Designing a minibinder for a tail tube protein

The target was the tail tube GTA-gp10-like protein from Defluviimonas denitrificans.

Target sequence: MASFFREIMIAWKGVDYPVTASMRLLQRIESRGISLPSMVTNILRGEAQTSHMAYALWVLLVSAGADGVTEEEIYAVLMGASPEEIGPLRDGLILALSPAEIDGKKTDASD

Starting binder: SYEDFEDAETLAKISKLGAEFVKKEGMDYLNLSEEDLNKALEFLEKYYKERIDDPEGKKAYELIQKIKKDKELRWFLRYSIQIFIIVYLQ

Here is the predicted structure of the unmutated complex.
Amino acid sequence: MASFFREIMIAWKGVDYPVTASMRLLQRIESRGISLPSMVTNILRGEAQTSHMAYALWVLLVSAGADGVTEEEIYAVLMGASPEEIGPLRDGLILALSPAEIDGKKTDASD
Amino acid sequence: SYEDFEDAETLAKISKLGAEFVKKEGMDYLNLSEEDLNKALEFLEKYYKERIDDPEGKKAYELIQKIKKDKELRWFLRYSIQIFIIVYLQ
């Protein structure tokens, strides 16, 4: 049976963390006042608030076992990182927050 | 209650179809109102009720009945519809 969310490897300080989102994790992110649909839209437009991305990444990385990482560390990396460092984090965040695409043979996935 | 959700594939199919409906109807999917979510649920319910003889259609219909009664599942369906549109249907 296919999982609703993908397992996404997000690299942090040279370590790959296996992130799988869940309804609980999404609600935890939104409890900070972040609208995830709006945040994802803004990321795709190049307009995302760094603080929103940092918190979302922090919640996901901690859930995947990145103990000791702090929101402030992630914020600092996002503010000072090269495009090569930011791209994988941004892309991993979008994929982790997105439902897995349905790969059915006879219905909507074939459209 | 969301941790008791058993059929992720069925939910993804429902969400994709709901997303296509929301987009076709021209709804404000970034700010999907309770009224518009209810319209999407009515469409989904009717669609799968007409397909209840198929085991997959029956599963979807039954899941829709659970979503209608559970505030957290309704929140998750809204999220799923929105993200399908933003990431996959643009």

All structures and binding effects described here, however plausible, were computed rather than measured.

The first mutant, F84M, changed a phenylalanine in the binder's fourth helix that rested against target P99. Predicted binding stayed about the same, so the starting design remained the parent, the best design so far. Methionine kept the proline contact, suggesting that an aromatic ring was not required.

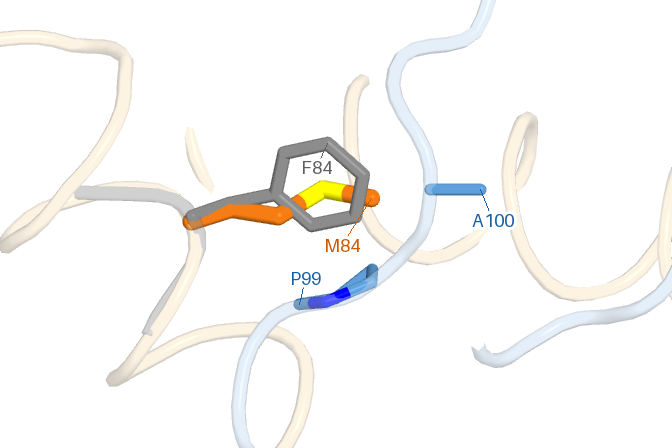
F84M near target P99 and A100, with the old side chain in gray, the new one in orange and target residues in blue. Throughout, dashed lines are the polar contacts of just the one model drawn; the discussion ignores those that don't recur across predictions.

L17I altered a leucine in the binder's first helix that had no lasting contact with the target. It came out level in the prediction. Isoleucine made no lasting contact either, though the binder shifted, trading some contacts elsewhere for others.

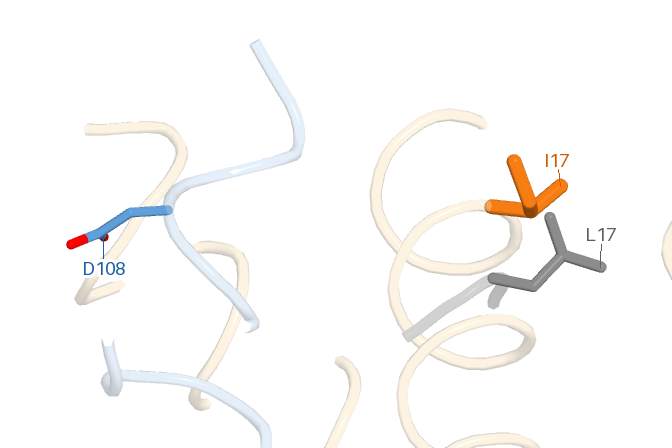
L17I, shown with target D108.

Next came Y2M+Y79M+S80L. Binder Y2 touched target M23, S80 grazed target F4, and Y79 sat among target F5, L26, L36 and P37 while hydrogen bonding to the backbone of L97. The combination was predicted to weaken binding. The new leucine reached target F4 and F5, but binder M2 only brushed M23, and M79 kept just L26 and P37. Losing the ring and hydroxyl of Y79 was a plausible cause, though that change was never tested alone.

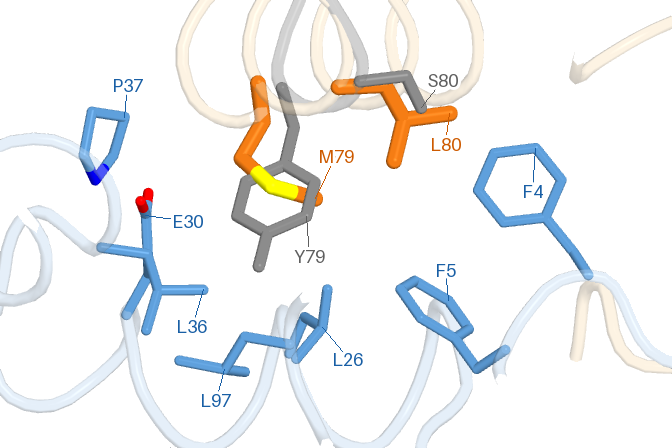
Y79M and S80L with target F4, F5, L26, P37 and L97.

A12V enlarged a first-helix alanine that lay against target F4 and I102. By the model, binding was about as likely as before. Valine met the same residues, so its extra bulk apparently added little.

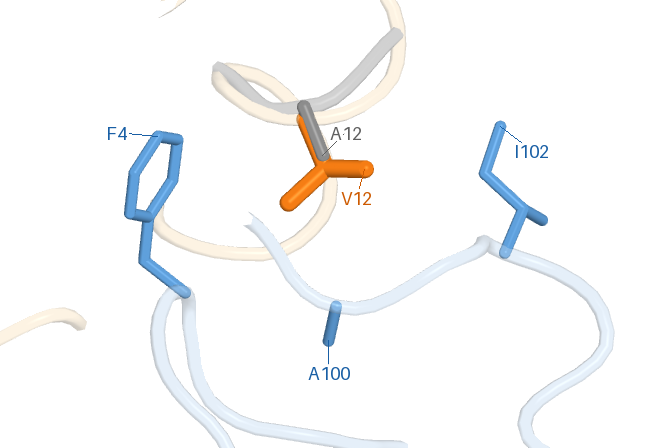
A12V with target F4, A100 and I102.

A8Y+A12V+W75K combined that change with two others. Binder A8 touched target S3 and F4, while W75, in the fourth helix, lay across target M23, L26, Q27 and E30 and hydrogen bonded to E30. This mutant came out far behind in the prediction. Binder Y8 and V12 kept their positions' partners, but K75 held none of the tryptophan's, although binder E72 gained a hydrogen bond to target Q27. Since A12V alone was neutral, suspicion fell on the missing tryptophan, without clearing the bulky Y8.

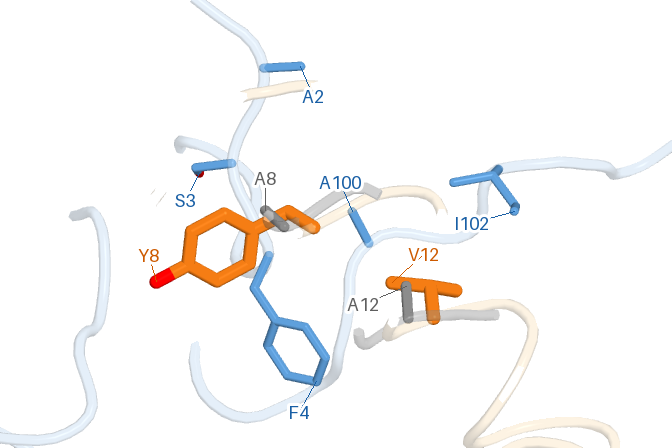
A8Y and A12V with target S3, F4 and I102.

L11F placed a ring where a first-helix leucine met target F4. The change was computed to be neutral. Phenylalanine also leaned on F4, and either hydrophobic side chain seemed to serve.

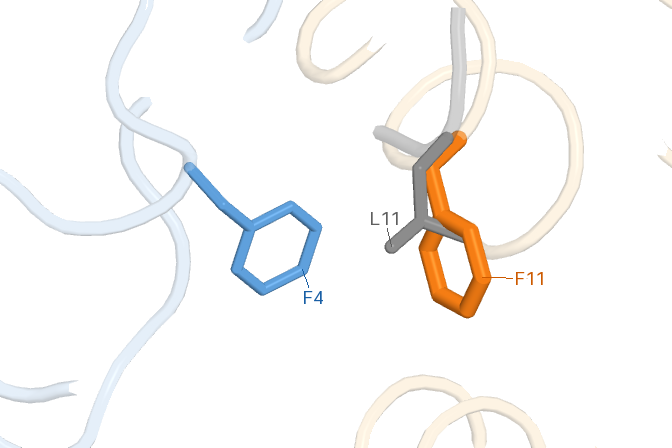
L11F beside target F4.

I83M replaced a fourth-helix isoleucine that contacted target V40, S98 and P99. It was predicted to strengthen binding, and this mutant became the parent. Methionine kept V40 and P99, gave up S98 and reached target P37 and L97, while binder L30 picked up target T41. A longer, unbranched side chain probably fitted this largely nonpolar patch more closely.

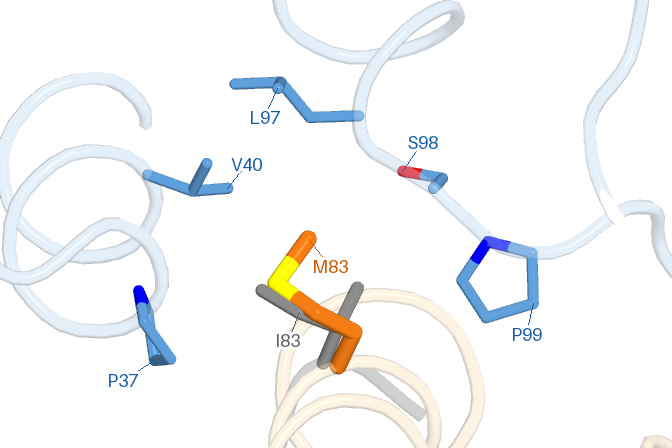
I83M among target P37, V40, L97, S98 and P99.

In L11H+S15R+E20S, all on the first helix, only the leucine had a regular partner, target F4. The result was less likely to bind than the new parent, by the model. Histidine still touched F4, and arginine met target P99 and formed a salt bridge with E101. However, the binder shifted, its A12 losing target F4 and its F84 losing P99. The new charge pair may not have repaid the disturbed hydrophobic packing.

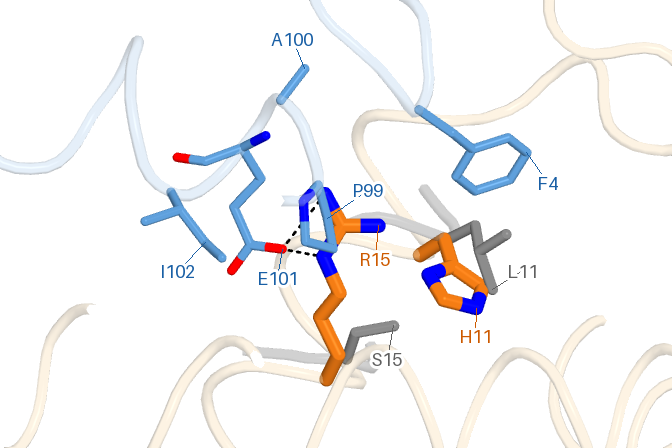
S15R and L11H with target F4, P99 and E101.

E3F+F5D+A12L reworked the binder's N-terminal end. In the parent, loop residue E3 had no stable partner, F5 skimmed target M23, and A12 touched target F4 and I102. These changes were computed to be favorable, and all were carried forward with I83M as the new parent. Binder F3 settled against target M23, which W75 no longer covered, and D5 only grazed target M1 and A2. L12 kept the alanine's partners and extended to target P99 and A100. Wider nonpolar coverage likely helped, but no single change could be credited.

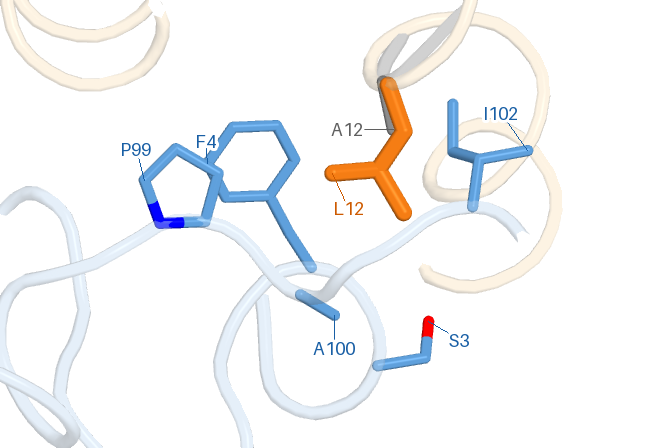
A12L with target F4, P99, A100 and I102.

F3M+L12E+E20L revisited the ring on target M23 and the leucine spanning target F4, P99, A100 and I102, along with the unengaged binder E20. It was predicted to diminish binding. Binder M3 left M23, E12 lost P99, and L20 found no partner. Both the missing ring and a charge placed against nonpolar surface could have contributed.

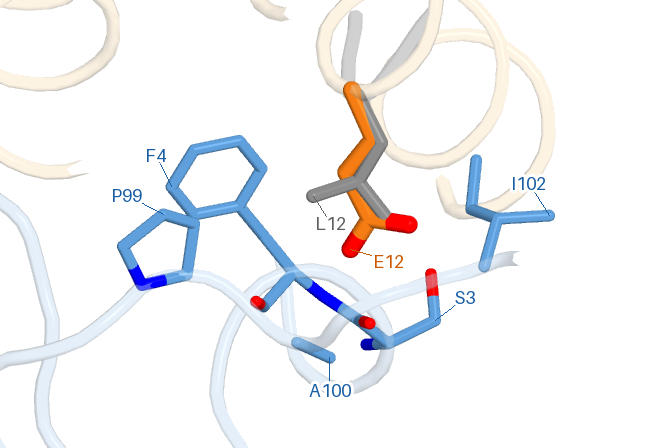
L12E with target F4, P99, A100 and I102.

R51Q removed a charge from the binder's second helix, at a position that did not engage the target. The prediction hardly moved, consistent with glutamine also staying out of the interface.

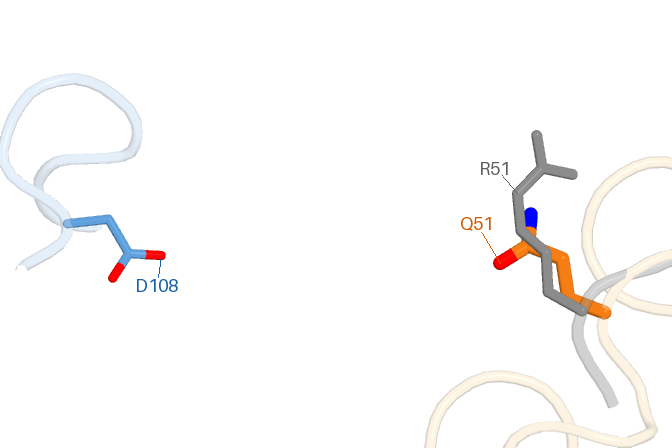
R51Q, shown with target D108.

L73Q+Q82Y+F84L changed fourth-helix residues that touched target M23, P37 and P99, respectively. The set was computed to be unfavorable. Tyrosine and leucine kept their positions' partners, but Q73 nearly let go of M23. Despite some gains elsewhere, binder M83 and I86 lost target P37, and F76 lost target L26. The polar glutamine may have suited M23 poorly, or the tyrosine may have crowded its neighbors.

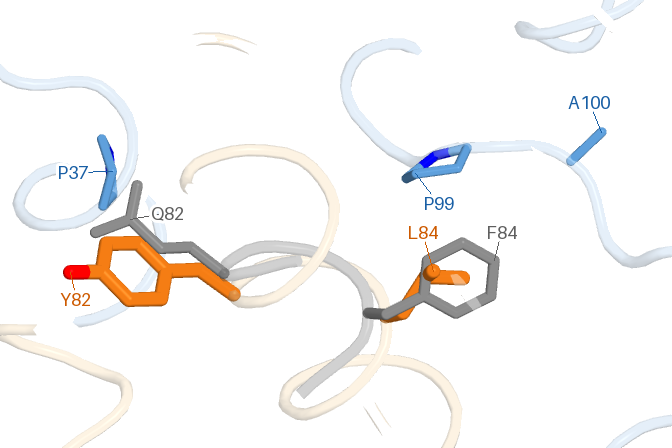
Q82Y and F84L with target P37, P99 and A100.

F3H+W75L+Y88A replaced three aromatic residues. Binder F3 covered target M23, and W75 engaged target L26, Q27 and E30. Y88 lay against target P99 and E101, hydrogen bonding to R6 and the P99 backbone. The mutant came out behind in the prediction. Histidine made no lasting contact, leucine reached only M23, and alanine just brushed target I102. The binder also shifted, perhaps because it had lost support at several places at once.

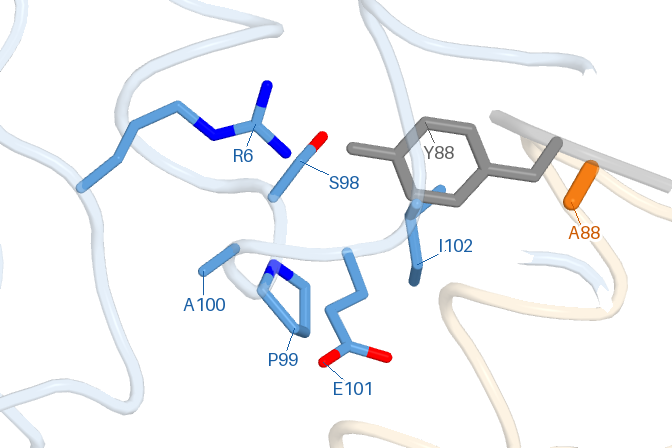
Y88A with target R6, P99, E101 and I102.

Q82M exchanged the glutamine on target P37 for a nonpolar side chain of similar length. Predicted binding was essentially unchanged. Methionine kept the contact, suggesting that the amide mattered little.

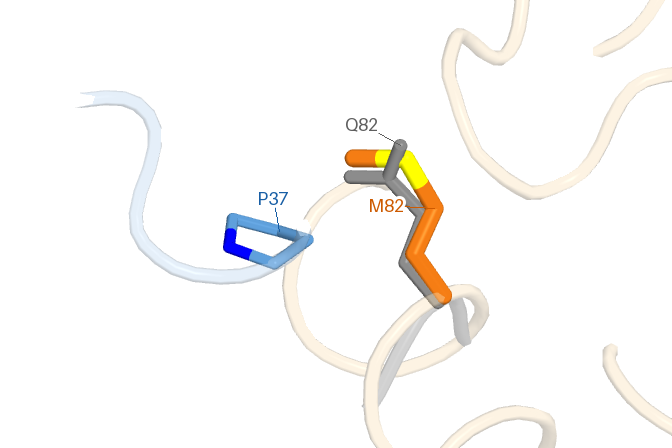
Q82M beside target P37.

K16D+E72F+Y88R changed a lysine touching target I102, a glutamate skimming target M23 and Q27, and the tyrosine bonded to target R6 and P99. By the model, this mutant was less likely to bind. Binder D16 formed a salt bridge with target K106 and F72 rested on M23 and Q27, but R88 lost the tyrosine's partners and binder V87 slipped off target S98. Losses along that target loop may have outweighed the gains.

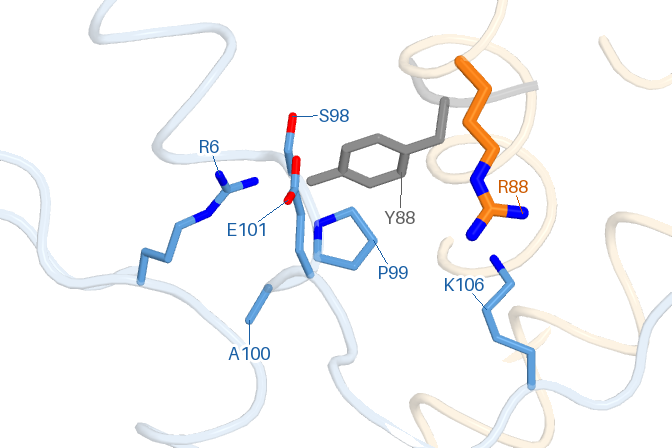
Y88R with target R6, S98, P99, E101 and K106.

L12V+E20V+W75K shortened the leucine lying between target F4 and the P99 loop, changed the unengaged binder E20, and replaced the tryptophan on target L26, Q27 and E30. It was predicted to weaken binding sharply. Binder V12 retained only target F4 and I102, V20 stayed unengaged, and K75 merely grazed target M23. Binder E72 again bonded to target Q27, with no rescue. W75K had now appeared in two large drops, suggesting that a flexible, charged lysine could not replace the broad ring, even with the acidic E30 nearby.

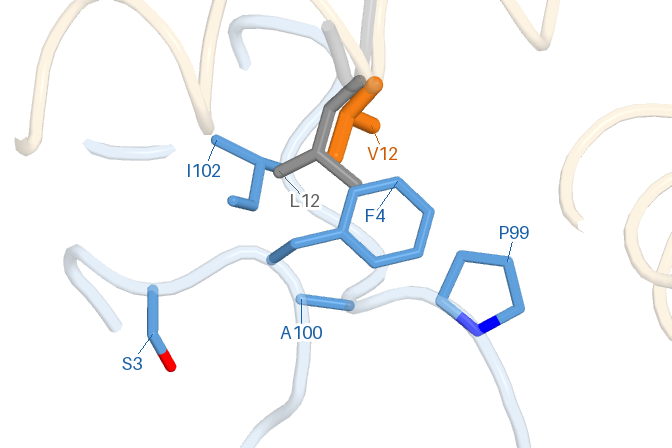
L12V with target F4, P99, A100 and I102.

Y88K changed only the tyrosine that engaged target R6, P99 and E101. It came out about even with the parent in the prediction and was not kept. Lysine gave up the hydrogen bonds and sat near the like-charged R6, but formed a salt bridge with E101 that may have compensated. Losing the tyrosine therefore did not by itself explain the mutants containing Y88A or Y88R.

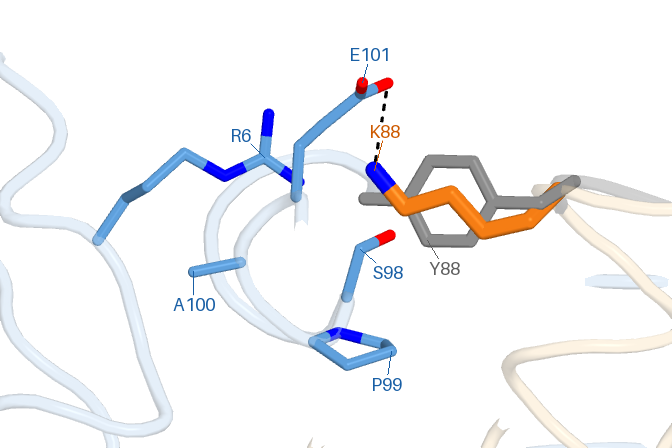
Y88K with target R6, P99 and E101.

The best design overall carried E3F+F5D+A12L+I83M. It came out far ahead of the starting binder in the prediction, with a confidently modelled interface.

Final binder: SYFDDEDAETLLKISKLGAEFVKKEGMDYLNLSEEDLNKALEFLEKYYKERIDDPEGKKAYELIQKIKKDKELRWFLRYSIQMFIIVYLQ

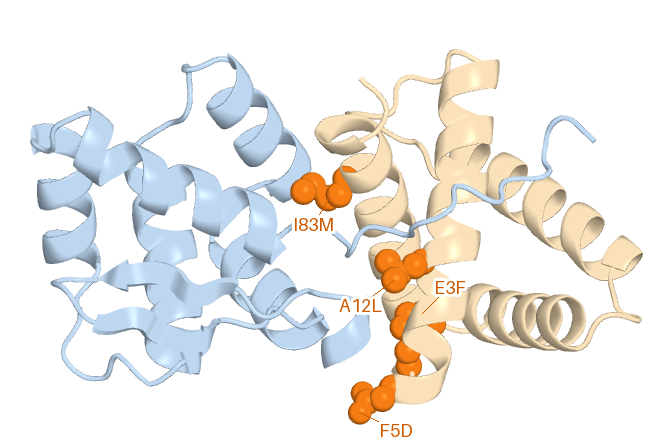
The whole final complex, with the target in pale blue, the binder in pale orange and side chains that differ from the start as orange spheres.

For this target, the predictions favored a mostly hydrophobic face built from the binder's first and fourth helices. Aromatic residues carried much of it: W75 on target L26 and Q27 with a hydrogen bond to E30, Y79 on target F5, L26, L36 and P37 with a hydrogen bond to the L97 backbone, and F76, which was never varied, on target F4, F5, M23 and L26. Methionine at binder position 83, reaching target P37 and L97, was the only gain traced to a single change. Leucine at 12, bridging target F4 and the P99 loop, and phenylalanine at 3, covering target M23, were favored as a group with aspartate at 5.

The model tolerated phenylalanine at binder position 11, methionine at 82 or 84, and lysine at 88, while single changes at the noncontacting positions 17 and 51 offered nothing. The evidence on what to avoid was less direct, since it all came from combined changes. The predictions argued most strongly against lysine at 75, and also against giving up Y79, putting polar or charged side chains at 3, 11, 12 or 73, and gaining a salt bridge at the cost of nearby hydrophobic packing.